The target is low choriolytic enzyme from Oryzias latipes: NAMKCFGAPDSCRWPKSSNGIVKVPYVVSDNYESDEKETIRNAMKEFAEKTCIHFVPRNNERAYLSLEPRFGCKSMMGYVGDKQVVVLQRFGCIKHAVIQHELLHALGFYHEHTRSDRDQHVKINWENIIKDFTHNFDKNDTDNLGTPYDYGSIMHYGRTAFGKDRKETITPIPNPKAAIGQTERMSDIDILRVNKLYKC

The starting design is a 91-residue minibinder: GSYEPPPEENYNLLKAAYKLMGVKDPAKAAINMVKAMENEDPAAVEAFLKKFKKHVSGDHRKRTARAIKLLKEGKYGDMLNILFKVKKELA

Folding the sequences together gives this model.
Amino acid sequence: NAMKCFGAPDSCRWPKSSNGIVKVPYVVSDNYESDEKETIRNAMKEFAEKTCIHFVPRNNERAYLSLEPRFGCKSMMGYVGDKQVVVLQRFGCIKHAVIQHELLHALGFYHEHTRSDRDQHVKINWENIIKDFTHNFDKNDTDNLGTPYDYGSIMHYGRTAFGKDRKETITPIPNPKAAIGQTERMSDIDILRVNKLYKC
Amino acid sequence: GSYEPPPEENYNLLKAAYKLMGVKDPAKAAINMVKAMENEDPAAVEAFLKKFKKHVSGDHRKRTARAIKLLKEGKYGDMLNILFKVKKELA
């Protein structure tokens, strides 16, 4: 479920160094508290343990992630080649899983339920989605990297995400009771996809 | 994608706040305030906070007043942190 780069191939991927490491420079806003900064660093640490992605403190790099306590939990997709803000609202976003979710967007990964083949794996109950949020359920043109649909992906919405009166917006296929929307950490398949995309 | 909608809790908390304040269409007001907060529109946010303050009491009113001060000082992240904690505690 990786984004496809517009223009030159791999132009939306963070560059890989000759030693096989993908360095992603970052700055954490001084407006975060020390325990919040530690939570952010711990979420980043797992990437270096399980992939070739190394989030490193920015020195003078032109391209880097700026983690800022603005409104919402959001990130730009992939490598922009300049400063890109990762928004981690202090209330609600300073959690291990949420931080990893946003960092996966910055590495070029879409939500799981927006995979190009998602209709084989989930039903979207459009009538149950709060009107202003229906675009979050549109499919993307994804490179799935030969990996199966992962109901346990940290990038997968829960079954009632943006539902009117908490109605189901996403129903798994063939088992409507399959668990979705876990909020603990990257799944094994999330990690596999990073390693495939960046040839770790 | 590159835009993750705000946490659903943010929308729900804003909707509940507008319902407390007696507005006619809390869902629409909440959507408009989500957009104002994403754009960091200080005038719109300050107007909301001043009205919300009138509908809370005690410690929550004092903390809402502090949030207004933080907004005026440009400390937007700190202001948001107070606001959502107050609203969560009221729910």

The site has a histidine cluster, target His101, His105 and His111, with Glu102 nearby. The binder's N-terminal loop reaches it through Glu4. One target patch presents Phe71 and Phe91, met by binder helices 1, 2 and 5, along with Gly72, Gln89 and Arg90. Another presents Ile130, Phe133 and Phe162 to helices 1 and 2.

All structures here are predicted, and every verdict on binding is computed from them rather than measured. Each mutant is built on and compared with the template, the best design so far. Edited residues always belong to the binder.

The first mutant changes Pro6 to Gln and Glu9 to Leu in helix 1, and is predicted to bind far more tightly. Proline touches only target Gly72. Glutamine also reaches target Cys73, Gly92 and Cys93, and hydrogen-bonds to Gln89 and the Phe91 backbone. Leu9 only grazes target Phe91, where glutamate rests more fully. A longer polar side chain plausibly suits the loops around position 6, though neither edit is isolated. Both enter the template.

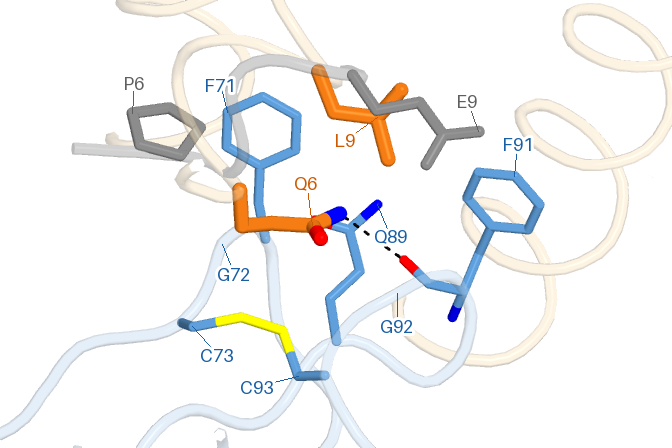
Pro6 to Gln and Glu9 to Leu near target Gly72, Gln89 and Phe91, with old side chains gray, new ones orange and target residues blue. These views use one predicted model apiece and draw its polar contacts as dashes; the description keeps to bonds found in a majority of the models.

Ile31 to Tyr and Val34 to Met in helix 2, with Asn81 to Phe and Lys88 to Met in helix 5, leave predicted binding about the same. Met34 adds target Phe133 and Phe81 adds target Phe91, but binder Leu13 and Lys85 lose Phe91. The extra bulk seems merely to redistribute contact, and the template stays.

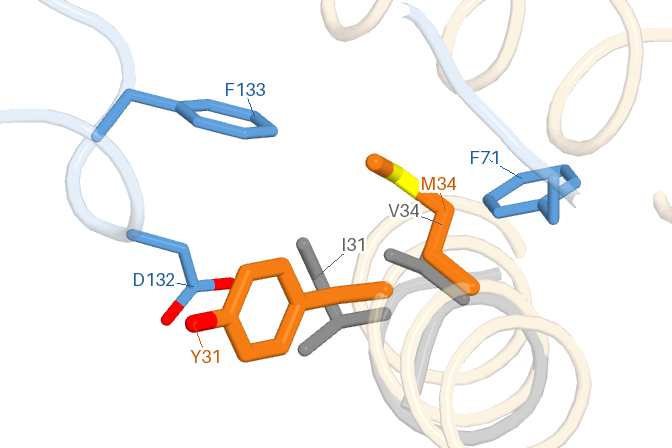
Ile31 to Tyr and Val34 to Met beside target Phe71, Asp132 and Phe133.

Combining Tyr3 to Thr in the loop, Pro7 to Tyr and Asn10 to Leu in helix 1, and Gly77 to Leu in helix 5 is strongly disfavored by the calculation. The binder shifts. Thr3 finds hydrogen bonds to target His111 and Tyr157, but binder positions 5 and 7 leave target Phe162. Leu10, lacking an amide, cannot keep the hydrogen bond to target Gln89. These losses may outweigh the gains, and the edits are dropped.

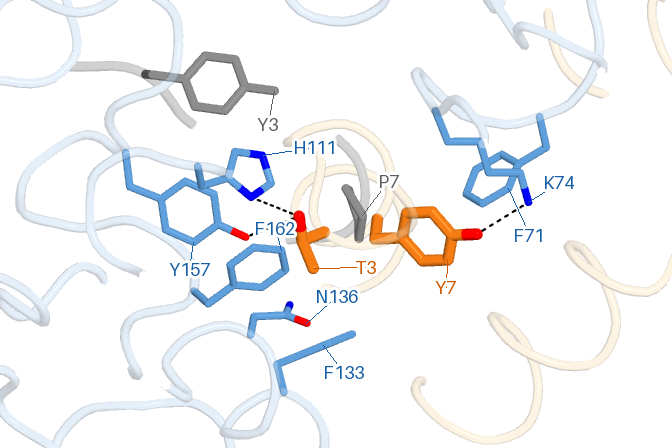
Tyr3 to Thr and Pro7 to Tyr near target Phe71, His111 and Tyr157, with the old binder laid onto the new pose.

The next mutant carries Pro7 to Asp, Glu38 to Asp in helix 2, and Pro42 to Lys and Phe52 to Leu in helix 3. The calculation favors it, and it becomes the template. Asp38 trades contact with target Phe71 for a salt bridge to target Lys74. The pose shifts, position 7 leaves target Phe162, and binder Tyr3 settles against target Phe133, His135 and Asn136. Neither helix 3 position steadily touches the target, so any contribution from them is presumably indirect.

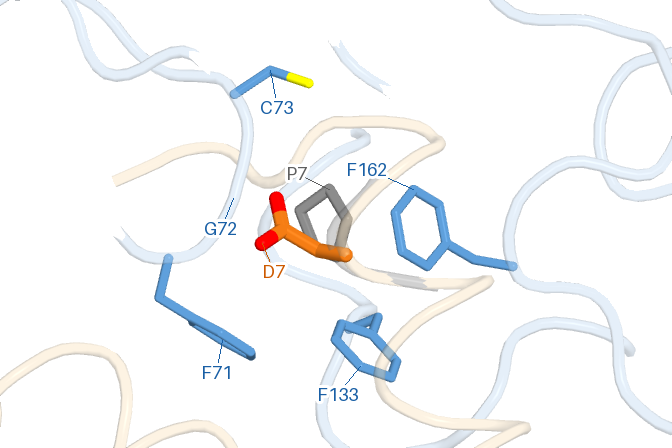
Pro7 to Asp with target Phe71, Gly72, Cys73 and Phe162.

Tyr3 to His alone makes little computed difference. Histidine keeps contact with target Phe133, Asn136 and Phe162, and its side chain hydrogen-bonds to His135 and Asn136. The backbone hydrogen bonds also survive. Either ring appears to serve, and the template keeps tyrosine.

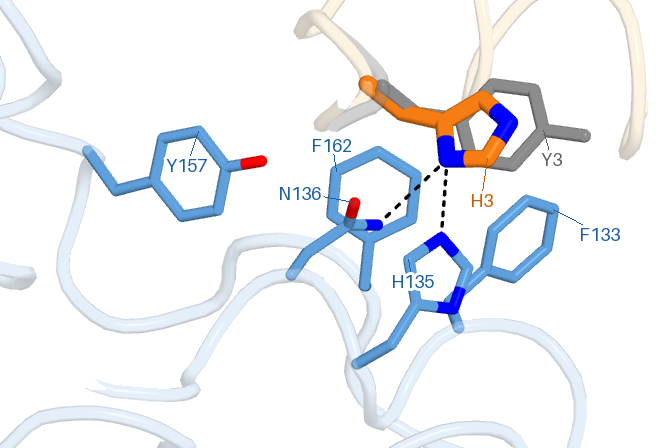
Tyr3 to His among target Phe133, His135, Asn136 and Phe162.

With Glu8 to Asp in helix 1 and Gly77 to Ala, the prediction is essentially unchanged. The shorter acid still holds target Phe162 and adds a salt bridge to target Arg166, while Ala77 meets target Pro69. Losses elsewhere, including binder Glu40's salt bridge to target Arg70, may cancel this. Neither edit is kept.

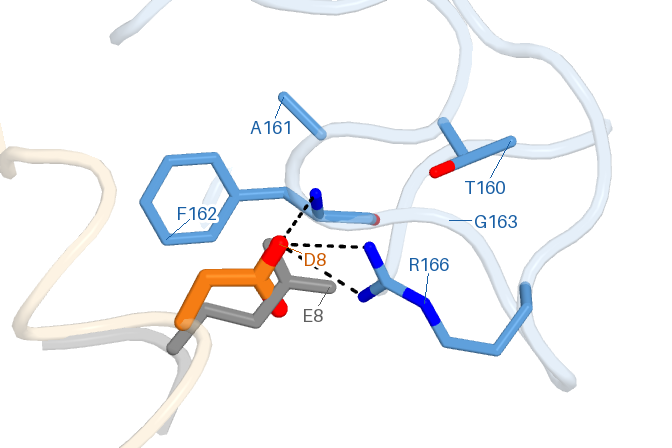
Glu8 to Asp beside target Phe162 and Arg166.

A mutant with Ser2 to Gly in the loop, Glu8 to Tyr, Asn10 to Gln and Gly77 to Asp is predicted to bind more weakly. Tyr8 spreads over target Ile130 and Ala161 through Gly163, Gln10 preserves the bond to target Gln89, and Asp77 bonds to target Asn31. However, the binder moves, and its Tyr3 leaves target Phe133, His135 and Asn136. Richer local contact need not improve the whole interface.

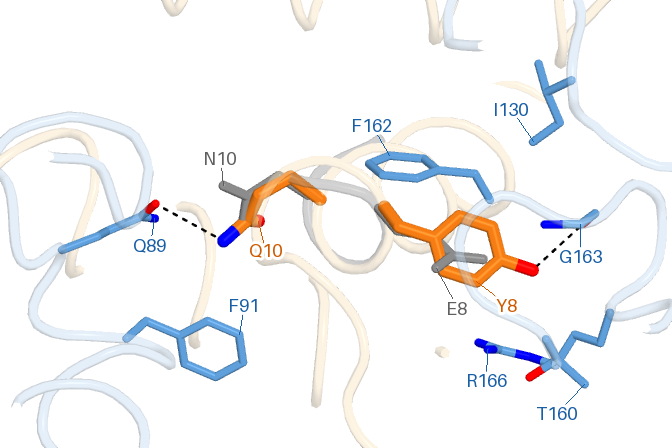
Glu8 to Tyr and Asn10 to Gln with target Gln89, Ile130 and Phe162.

Glu4 to Pro, Asn12 to Arg in helix 1, Asp38 to Glu and Gly77 to Ala are together computed to be neutral, so the template stands. Proline gives up glutamate's hydrogen bonds to the target histidines and lies against target Tyr157 and Phe162. The backbone of binder Ser2 takes over at His101 and His105, and the acid near target Glu102 is gone, either of which may compensate. Arg12 bonds to the target Gly163 backbone but sits near the like charge of target Arg166.

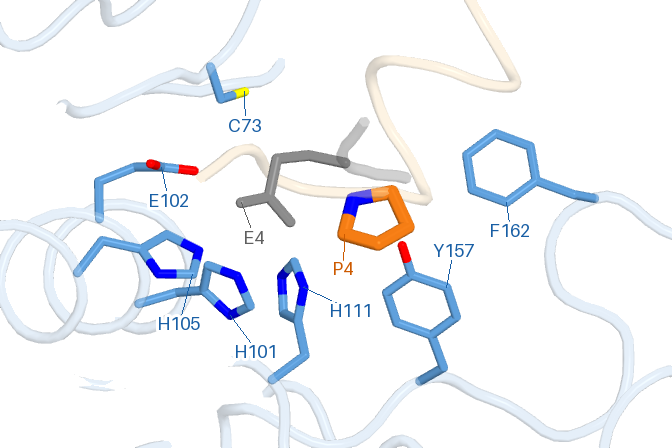
Glu4 to Pro with target His101, Glu102, His105, His111 and Tyr157.

Changing Glu4 to Asp, Gln6 to His, Lys51 to Ala in helix 3 and Asn81 to Ala is computed to be highly unfavorable. Asp4, one methylene shorter, bonds to the target Cys73 and Lys74 backbone instead of the histidines, yet stays near negatively charged Glu102. His6 loses the bond to the target Phe91 backbone, and Ala81 loses target Arg90. Position 51 has no steady contact either way. The cost may be shared among several edits.

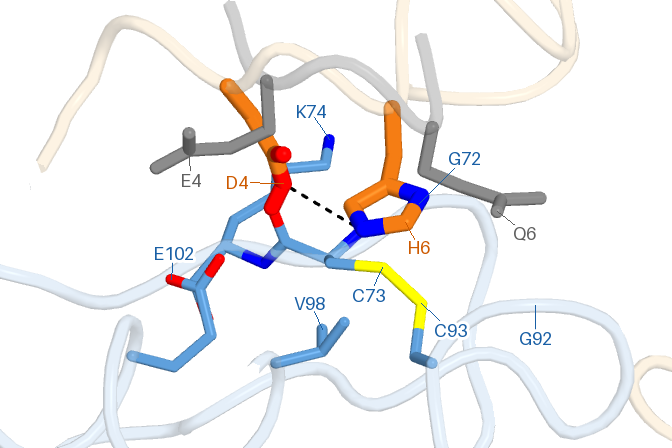
Glu4 to Asp and Gln6 to His near target Cys73, Lys74, Val98 and Glu102.

Tyr11 to Lys, in helix 1, is neither favored nor disfavored by the calculation. Lysine loses target Ile130 but still lies against target Phe133, probably through its aliphatic stem. The ring seems dispensable, although the template retains it.

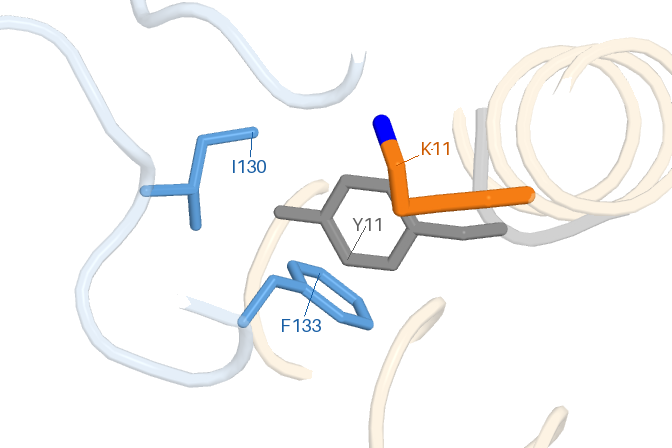
Tyr11 to Lys beside target Ile130 and Phe133.

For Gly1 to Ser at the N-terminus, Leu13 to Met in helix 1, and Met37 to Ile and Asp38 to Tyr in helix 2, weaker binding is predicted. Ile37 and Tyr38 both touch target Phe71, but the salt bridge to target Lys74 disappears, and Met13 loses leucine's faint contact with target Phe91. The missing charge pair is a plausible cause, not separated from the other edits.

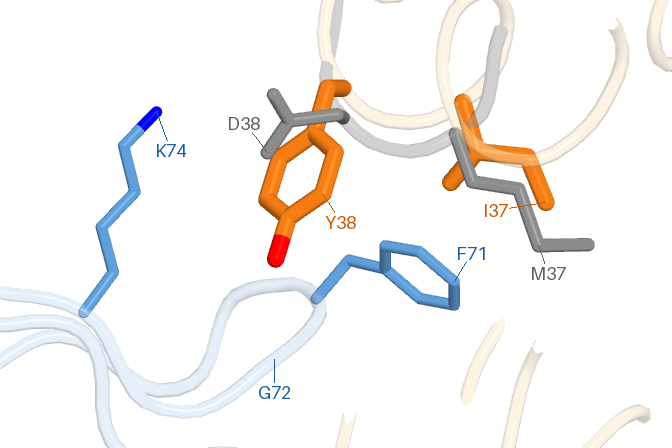
Asp38 to Tyr and Met37 to Ile near target Phe71, Gly72 and Lys74.

Glu4 to Pro, Asp38 to Glu and Gly77 to Ala return, now with Val45 to Ile in helix 3, and predicted binding is level with the template. Again the binder Ser2 backbone stands in at the target histidines, and Glu38 reaches target Phe71 while pairing with Lys74. Position 45 makes no steady contact before or after. Nothing is carried forward.

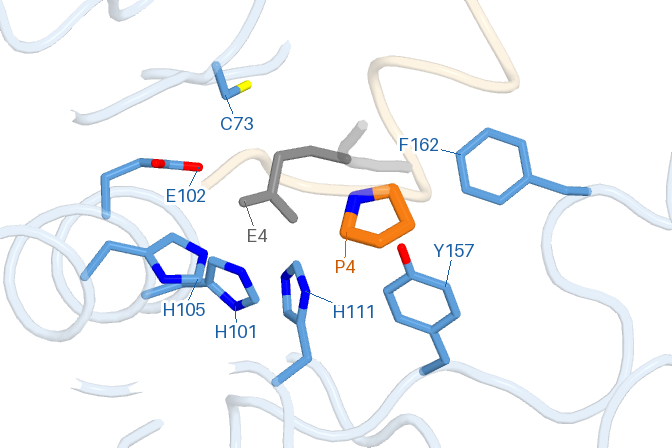
Glu4 to Pro with target His101, His105, Tyr157 and Phe162.

Reverting Lys42 to Pro is disfavored by the calculation. Neither residue steadily touches the target, so direct contacts do not explain the result. Proline restricts the backbone and might alter how helix 3 sits. This single edit suggests that Lys42 contributes to the earlier gain, and lysine stays.

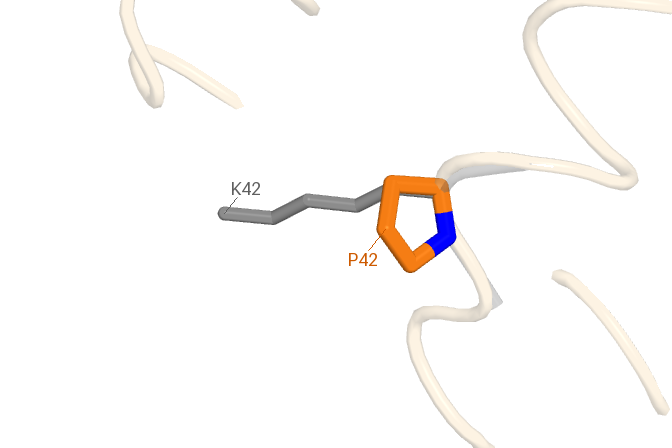
Lys42 to Pro, with no target residue close enough to draw.

Lys87 to Leu, in helix 5, is predicted to bind much more tightly and joins the template. Position 87 has no steady target contact in either form. Elsewhere, binder Leu9 and Leu13 now rest on target Phe91, and binder Ser2 hydrogen-bonds to target His111. Leucine may improve the binder's own packing and so help seat helix 1, but that is an inference.

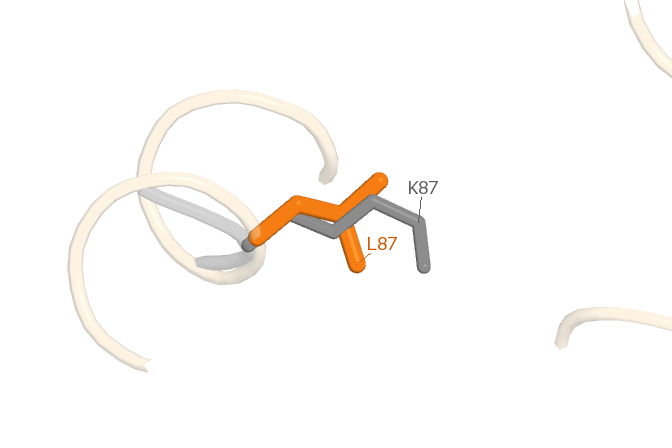
Lys87 to Leu, with no target residue near enough to appear.

The set Glu4 to Trp, Asn10 to Lys, Ile31 to Lys and, in helix 5, Lys85 to Asp is computed to be unfavorable. The pose shifts, with Trp4 away from the histidines and against target Tyr157 and Phe162. Lys10 swaps its hydrogen bond from target Gln89 to the Phe91 backbone, and Asp85 keeps only slight contact with Phe91. A new salt bridge from Lys31 to target Asp132 is apparently not enough to compensate.

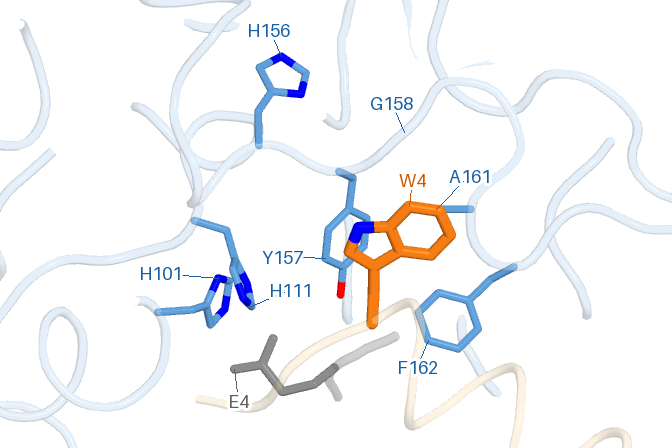
Glu4 to Trp among target His101, His111, Tyr157 and Phe162.

On its own, Gln6 to Tyr is probably disfavored by the calculation. The ring keeps target Cys73 and turns toward Val98 and His101, abandoning target Gly72, Gly92, Cys93 and the Phe91 backbone bond. Histidine at this position loses the same partners, which suggests that a flexible amide fits these loops better than an aromatic ring.

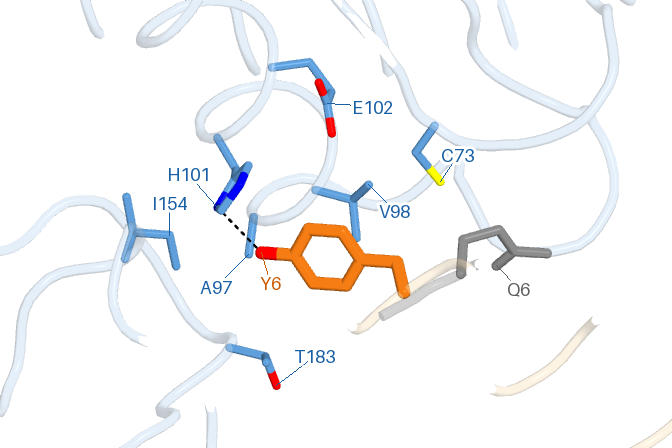
Gln6 to Tyr near target Cys73, Val98 and His101.

Val34 to Ile leaves the computed result about where it is. Both branched side chains lie against target Phe71, and the extra carbon finds no new partner, so valine stays.

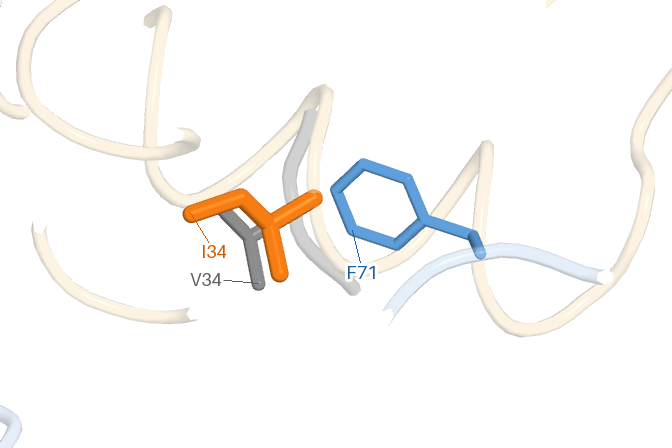
Val34 to Ile beside target Phe71.

The best design overall is the template produced by Lys87 to Leu: GSYEPQDELNYNLLKAAYKLMGVKDPAKAAINMVKAMDNEDKAAVEAFLKKLKKHVSGDHRKRTARAIKLLKEGKYGDMLNILFKVLKELA

It also carries Pro6 to Gln, Pro7 to Asp, Glu9 to Leu, Glu38 to Asp, Pro42 to Lys and Phe52 to Leu. It is predicted to bind far more tightly than the start, with a confidently modelled interface.

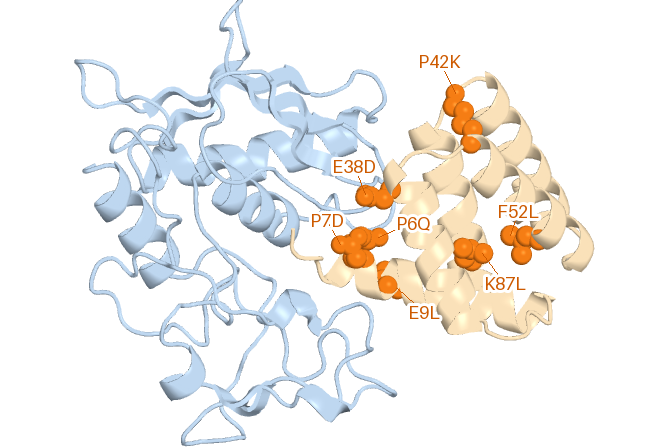
The whole final complex, target pale blue and binder pale orange, with side chains that differ from the start as orange spheres.

The predictions favor a binder that covers the target's aromatic rings with nonpolar surface. Binder Val34, Met37, Leu80 and Phe84 surround target Phe71, binder Leu9, Leu13 and Phe84 meet target Phe91, and binder Tyr3, Tyr11 and Ile31 meet target Phe133. Extra bulk at positions 31 and 34 brings no computed gain.

Around these patches, the favored designs place matched polar groups: binder Gln6 at the target Phe91 backbone, Asn10 at target Gln89, and acids at positions 8, 38 and 78 facing target Phe162, Lys74 and Arg90 respectively. Binder Glu4 engages the histidines, though proline is tolerated in mutants where the Ser2 backbone substitutes. Away from the interface, the calculation prefers lysine to proline at 42 and leucine to lysine at 87.

Aromatic rings at binder position 6 are probably best avoided. Replacing Asn10, removing the acid at 38, and putting Asp or Trp at 4 also appear only in disfavored mutants, but always alongside other edits, so those warnings are tentative.